The target was a quercetin dioxygenase-like cupin family protein from Aminobacter.

Target sequence: MQVTAQAKVEIASQILWFGDNLMTIRVPASAGNDQISIIECRMPQGETTPLHVNLCEDEIIHILEGTMCFRVDGRIFLAHAGQTVMAPKGIPHTFRVDSADGATCLIVTQGGDFEQMIRQMSVPAPSATLPPKAERTPETAKRFFEICAKNNIQVIGAPLP

Starting binder sequence: MMSKEEILEELKDYLEYLSEFMDEEELAEFLKKFGDNFINFASMNTGDEEFLEKLREYIKKFM

Nothing was measured in the laboratory; every structure and effect described here was a computational prediction.

## Design 1: Y17→W/M44→K

In the binder's first helix, Y17 hydrogen-bonded to target R136 and lay against A158 and P159, while M44, in the second helix, grazed target L55. Against the starting sequence, Y17→W/M44→K was predicted to make a better binder, and it became the template, the best design so far and the basis for further replacements. W17 lost the hydrogen bond but added target P50 and F145, whereas K44 remained peripheral. The broader ring probably suited this nonpolar patch, although neither replacement was tested alone.

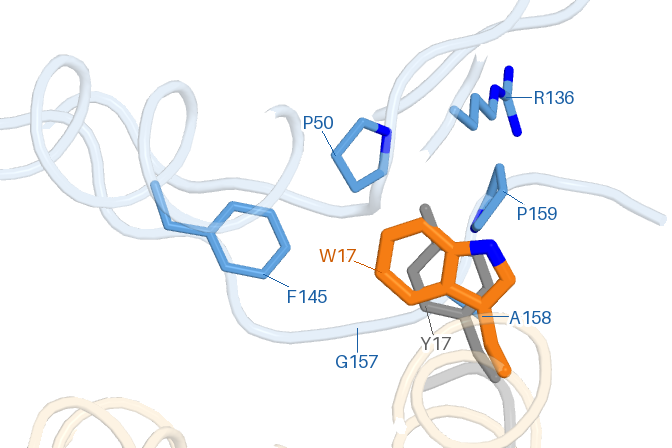
Y17→W beside target P50, R136, F145, A158 and P159, with the old side chain gray, the new one orange and the target's residues blue. Each close-up shows one of several predicted models, with close polar atoms joined by dashes; the discussion ignores those that don't recur across predictions.

## Design 2: E10→F/F41→I

E10, in the first helix, touched target L51 and formed a salt bridge with R71; F41, in the second, rested on target P92 and I156. In the model, E10→F/F41→I left the binder holding the target less tightly. F10 lay against L51 and R71 but could not pair with the charge, a plausible cost. I41 kept I156 and exchanged P92 for V53.

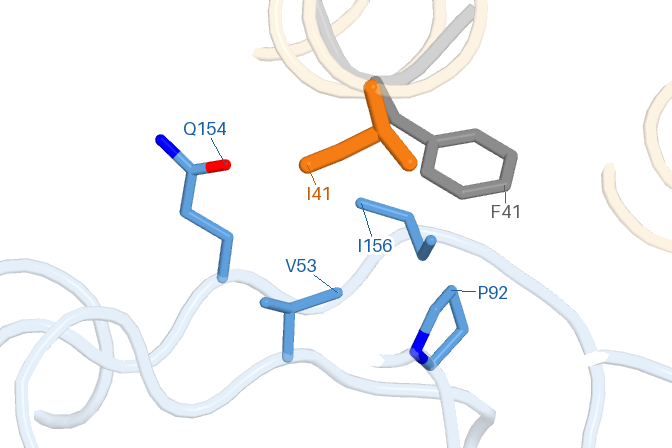
F41→I near target V53, P92 and I156.

## Design 3: F21→M/F34→M

Two phenylalanines facing a target helix were replaced: F21, which touched A141, and F34, which touched F145 and E146. With F21→M/F34→M, the predicted result was a loss of binding. Both methionines kept these partners, and M21 also reached F145, so no lost contact explained the decline. A flexible chain may have supported F145 less well than the ring at position 34.

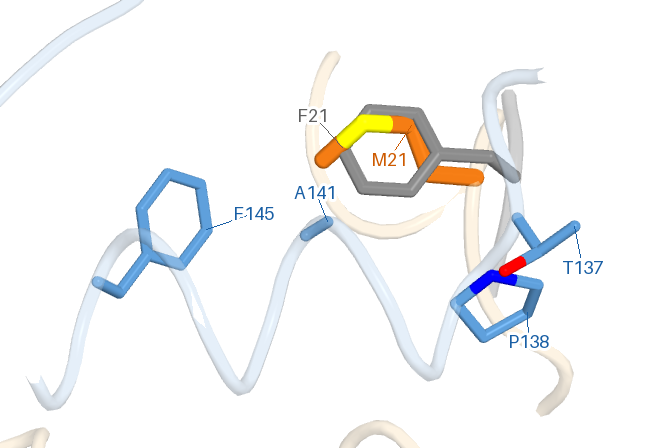
F21→M near target P138, A141 and F145.

## Design 4: E10→R/L18→F

E10 was paired with target R71, and L18, further along the first helix, lay against target F145. Compared with the template, E10→R/L18→F was predicted to give a much poorer binder. R10 placed a positive charge beside R71, probably turning attraction into repulsion. F18 kept F145 and added V155, though its bulk may also have carried a cost.

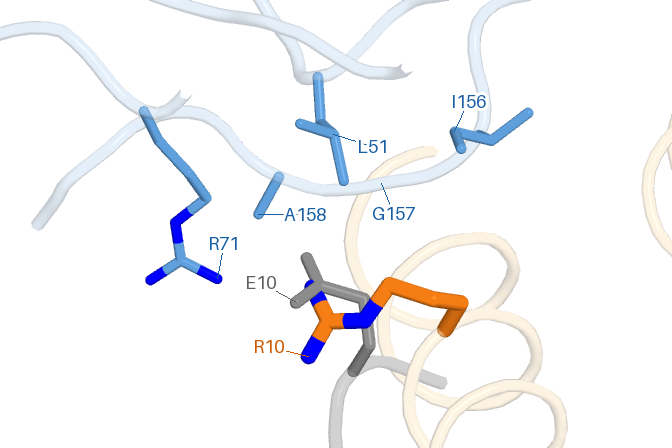
E10→R near target L51 and R71.

## Design 5: W17→Y/F34→V

W17 covered target P50, F145, A158 and P159, while F34 met F145 and E146 from the second helix. According to the prediction, W17→Y/F34→V left the binder attached far less tightly. Y17 retained all four partners, albeit with a smaller ring, but V34 made no lasting contact. Valine was probably too short to reach the target helix, and it is also a poor helix former.

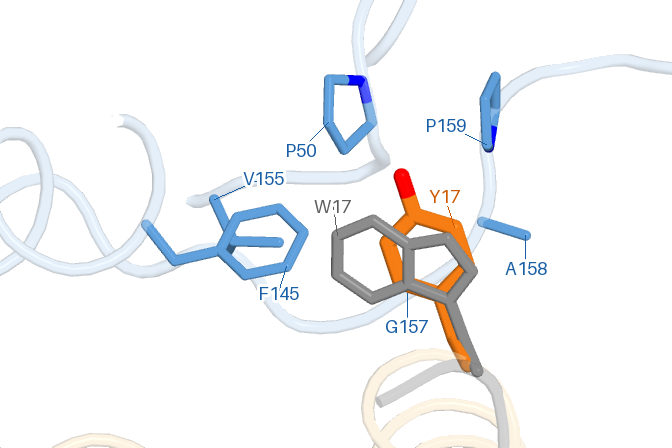
W17→Y among target P50, F145, A158 and P159, with the old binder laid onto the new pose.

## Design 6: L18→M/M22→V

L18 touched target F145, and M22, in the loop between the first two helices, touched target P138. The computed effect of L18→M/M22→V was a large loss of binding. Each new residue kept its predecessor's partner, and binder F30 gained target K142. The contacts therefore offered no clear explanation.

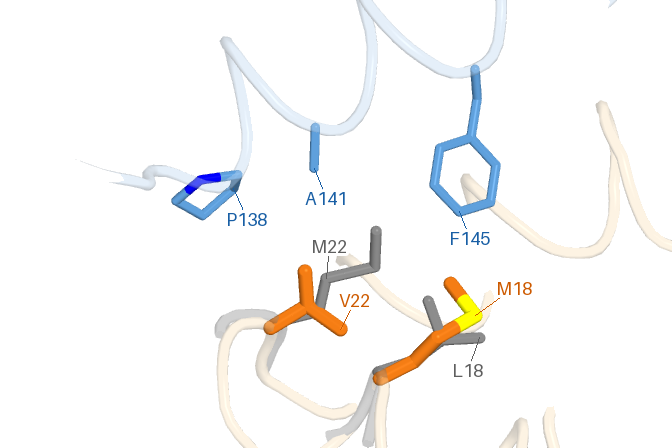
L18→M and M22→V near target P138, A141 and F145.

## Design 7: F30→H/K33→H

In the second helix, F30 leaned on target F145 and K33 formed a salt bridge with target E146. Relative to the template, F30→H/K33→H was predicted to leave binding essentially unchanged, and it was not carried forward. H30 still met F145, but H33 had no stable partner. The salt bridge may have been dispensable, or offset by new contacts of binder Y14 with V155 and M22 with F145.

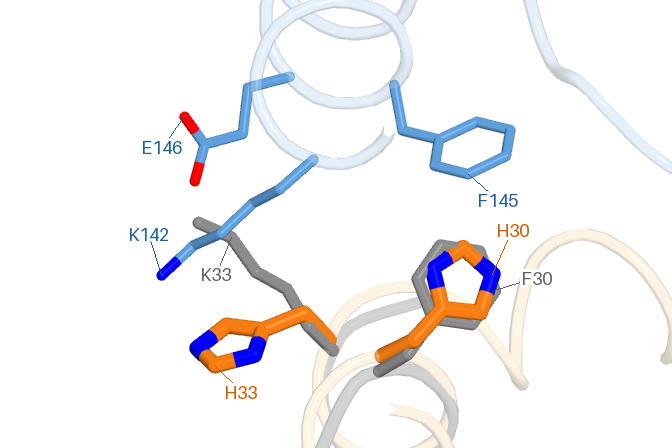
F30→H and K33→H near target K142, F145 and E146.

## Design 8: Y14→K/F30→L

Y14, in the first helix, lay over the target strand at I156 and G157, and F30 touched target F145. In the model, Y14→K/F30→L left the binder holding on far less tightly. The complex could not be placed reliably, so no new contacts could be assigned. Two rings had been removed at once, and a charged, flexible lysine was plausibly a poor cover for the strand.

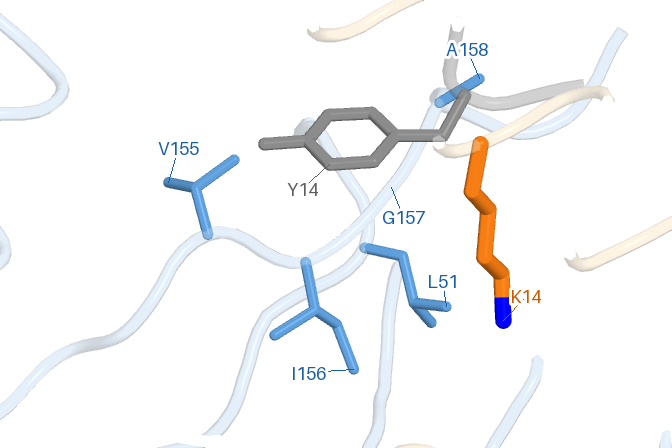
Y14→K near target V155, I156 and G157.

## Design 9: E10→D/F30→Y

Here E10, which met target L51 and R71, was shortened, and F30, which met target F145, received a hydroxyl group. With E10→D/F30→Y, the predicted result was an improvement in binding, and this design became the template. D10 gave up L51 but kept the salt bridge, and Y30 stayed on F145. Elsewhere in the binder, Y14 gained V155, F21 and M22 gained F145, and E26 no longer lay near the like charge of target E139. These adjustments suggested a closer overall fit, which could not be credited to either replacement alone.

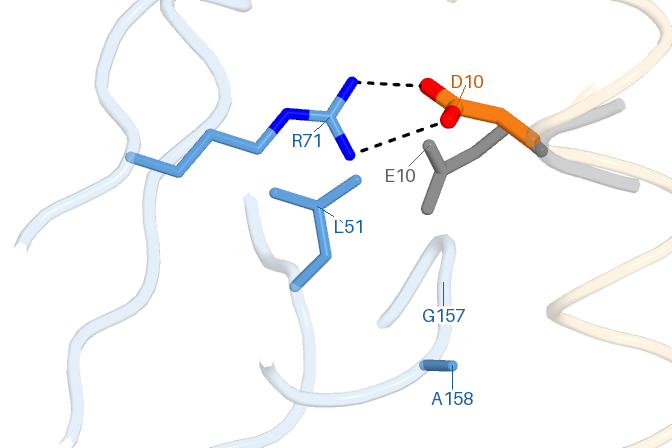
E10→D near target L51 and R71.

## Design 10: Y14→N/F38→I

Y14 now covered target V155, I156 and G157 and hydrogen-bonded to the V155 backbone; F38, in the second helix, also touched I156. Against the template, Y14→N/F38→I was predicted to make a much poorer binder. N14 kept I156 and G157 but bonded to the A158 backbone instead, and I38 lost steady contact. The binder shifted, pulling L18 and Y30 off target F145 and separating K33 from target E146. The smaller side chains apparently could not preserve its position on the strand.

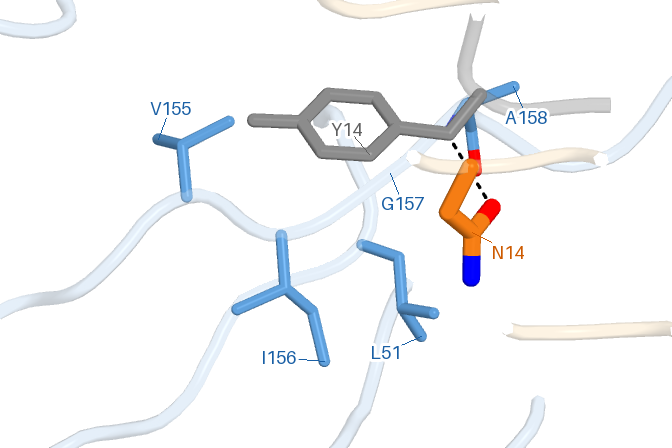
Y14→N near target V155, I156, G157 and A158.

## Design 11: F21→I/F41→Q

F21 touched target A141 and F145, while F41, at the other end of the interface, touched target P92 and I156. By prediction, F21→I/F41→Q left the binder gripping the target more tightly, and it was adopted as the template. I21 only brushed P138 and A141, and Q41 kept both of its predecessor's partners. Neither site seemed to need a ring, but the contacts did not account for the gain.

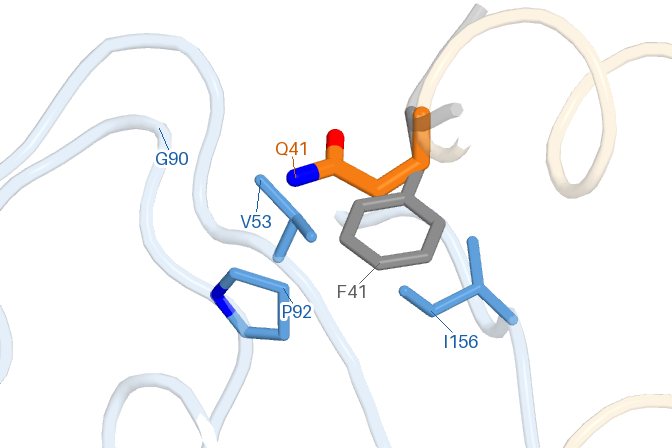
F41→Q near target V53, P92 and I156.

## Design 12: E25→K/F34→Y

E25, early in the second helix, had no regular target partner, whereas F34 lay against target F145, E146 and A149. The computed result of E25→K/F34→Y was no real change in binding, and the template was retained. K25 likewise made no lasting contact, and Y34 rested only on A149. Keeping an aromatic ring there may have mattered more than its exact contacts.

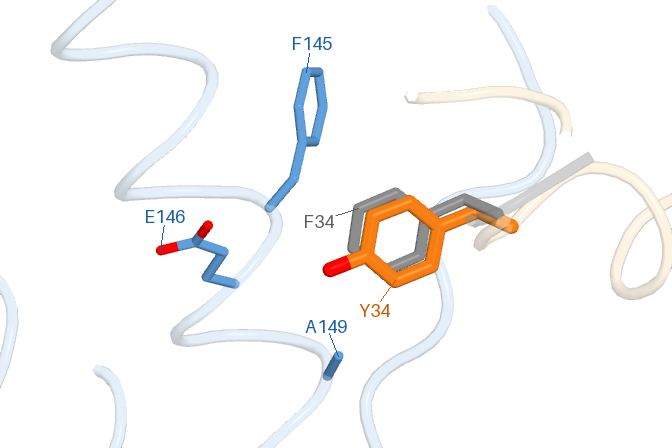
F34→Y near target F145, E146 and A149.

## Design 13: D10→N/F34→A

D10 formed the salt bridge with target R71, and F34 spanned target F145, E146 and A149. Compared with the template, D10→N/F34→A was predicted to yield a poorer binder. The neutral N10 only skimmed R71 and nearby residues, and A34 no longer reached the target consistently. Loss of the charge, the ring or both probably outweighed the contacts that binder I21 and M22 gained on the target helix.

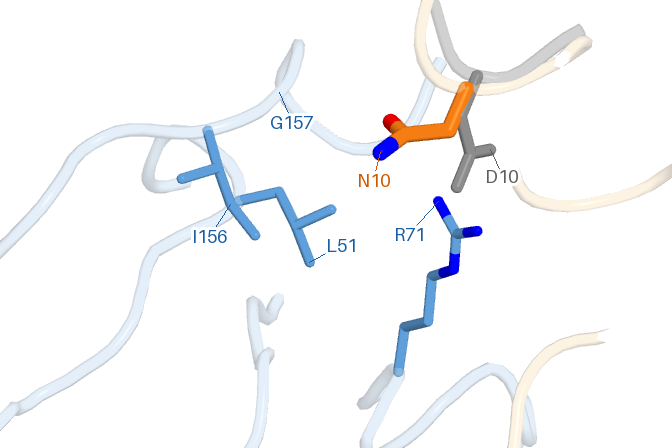
D10→N near target L51, R71, I156 and G157.

## Design 14: F34→Y/L55→V

F34, lying against the target helix, was replaced together with the binder's own L55, a third-helix residue without a steady target contact. In the model, F34→Y/L55→V left the binder holding about as tightly as before, and the template stayed. Y34 lightly touched F145, E146 and A149, while V55 remained off the interface. As in design 12, tyrosine appeared to be an acceptable substitute without offering an advantage.

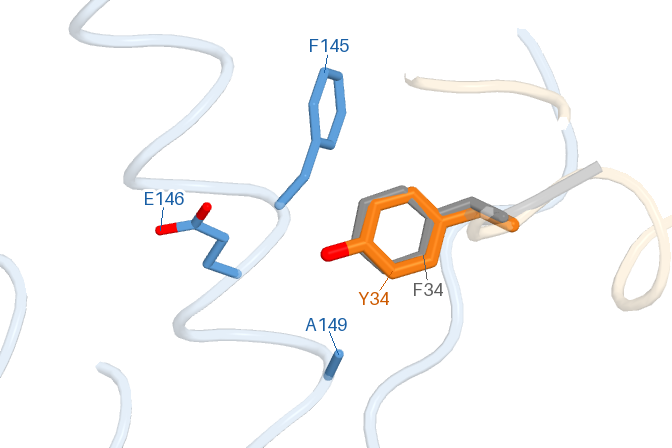
F34→Y beside target F145, E146 and A149.

## Design 15: Y14→H/F38→L

Y14 covered target V155 to G157 and bonded to the V155 backbone, while F38 by now only grazed I156. With Y14→H/F38→L, the predicted result was a large loss of binding. L38 made fuller contact with I156, but H14 lost both the packing and the hydrogen bond at V155, and binder F34 slipped off target F145. Histidine probably lacked the reach of tyrosine, although the leucine could also have contributed.

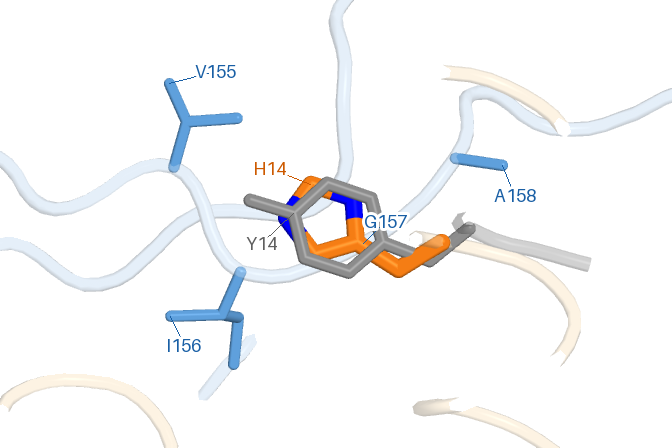
Y14→H near target V155, I156 and G157.

## Design 16: F34→E/N37→L

F34 met target F145, E146 and A149, and N37, one turn further on, hydrogen-bonded to target Q154. Against the template, F34→E/N37→L was predicted to make a poorer binder. E34 found no stable partner, perhaps because an acid was ill suited to a largely nonpolar patch bordered by E146. L37 still touched Q154 but could not form the hydrogen bond.

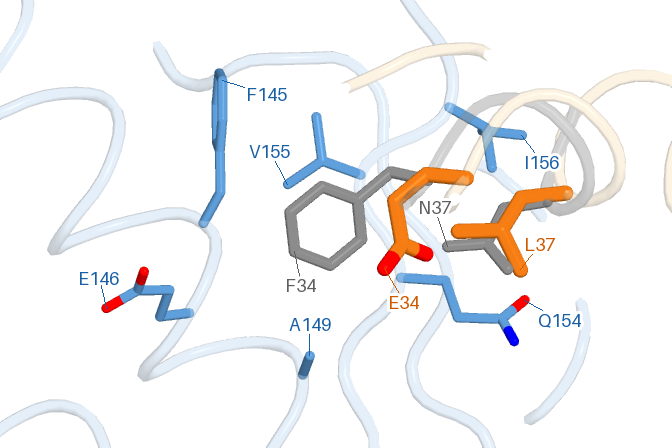
F34→E and N37→L near target F145, E146, A149 and Q154.

## Design 17: L18→R/E26→D

L18 lay against target F145, and E26, in the second helix, just reached target P138. According to the prediction, L18→R/E26→D left the binder attached less tightly. D26 gained a salt bridge with target K142 and R18 still touched F145, but binder F34 lost its contact with that ring. Since phenylalanine and methionine at position 18 had also accompanied predicted losses, the compact shape of leucine may have fitted best.

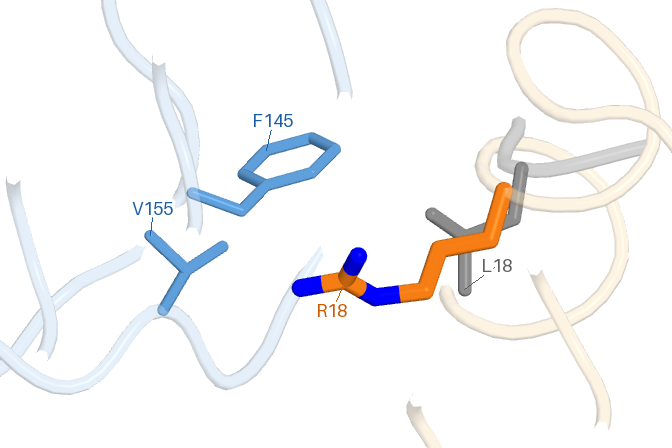
L18→R near target F145 and V155.

## Design 18: W17→H/K44→S

W17 spanned target P50, F145, A158 and P159, whereas K44 made only glancing contact with target G90. The computed effect of W17→H/K44→S was a large loss of binding, and no reliable binding arrangement emerged. Given how little K44 touched, the likelier cause was that the smaller, more polar histidine could not cover the patch occupied by tryptophan.

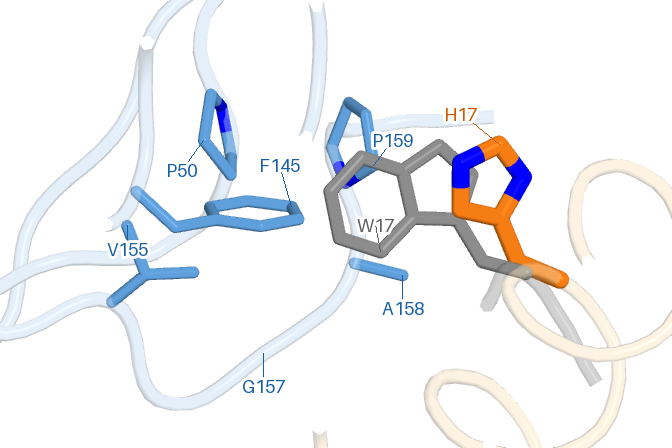
W17→H among target P50, F145, A158 and P159, with the variant laid onto the earlier design's pose.

## The final binder

Design 11 was the best overall, carrying E10→D/Y17→W/F21→I/F30→Y/F41→Q/M44→K. It was predicted to bind far better than the starting binder, and its interface was modelled with confidence.

Final binder sequence: MMSKEEILEDLKDYLEWLSEIMDEEELAEYLKKFGDNFINQASKNTGDEEFLEKLREYIKKFM

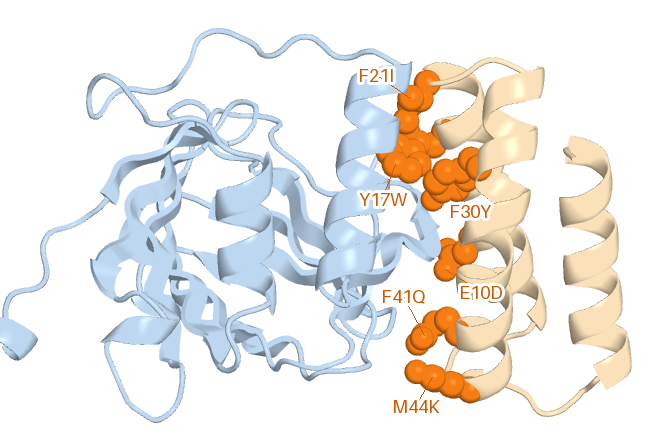
The whole final complex, with the target pale blue, the binder pale orange and the side chains that differ from the start shown as orange spheres.

Because replacements always came in pairs, the preferences of single positions remained inferences. The predictions favored nonpolar and aromatic cover for target F145 and the strand around I156. On the binder's first helix, this meant tyrosine at 14, long enough to bond to the V155 backbone, tryptophan at 17 over P50, F145, A158 and P159, and leucine at 18. On the second, it meant rings at 30 and 34, with tyrosine retained at 30 and either phenylalanine or tyrosine acceptable at 34.

Around this core, the predictions favored an acid at 10 opposite target R71, asparagine at 37 for Q154, and glutamine at 41 against P92 and I156; position 21 needed no ring. Binder E29 and K33 paired with target K142 and E146, although the latter bridge appeared expendable. The changes to avoid, as judged by predicted binding, were a neutral or positive residue at 10, loss of the tyrosine at 14, a smaller ring at 17, and a non-aromatic side chain at 34.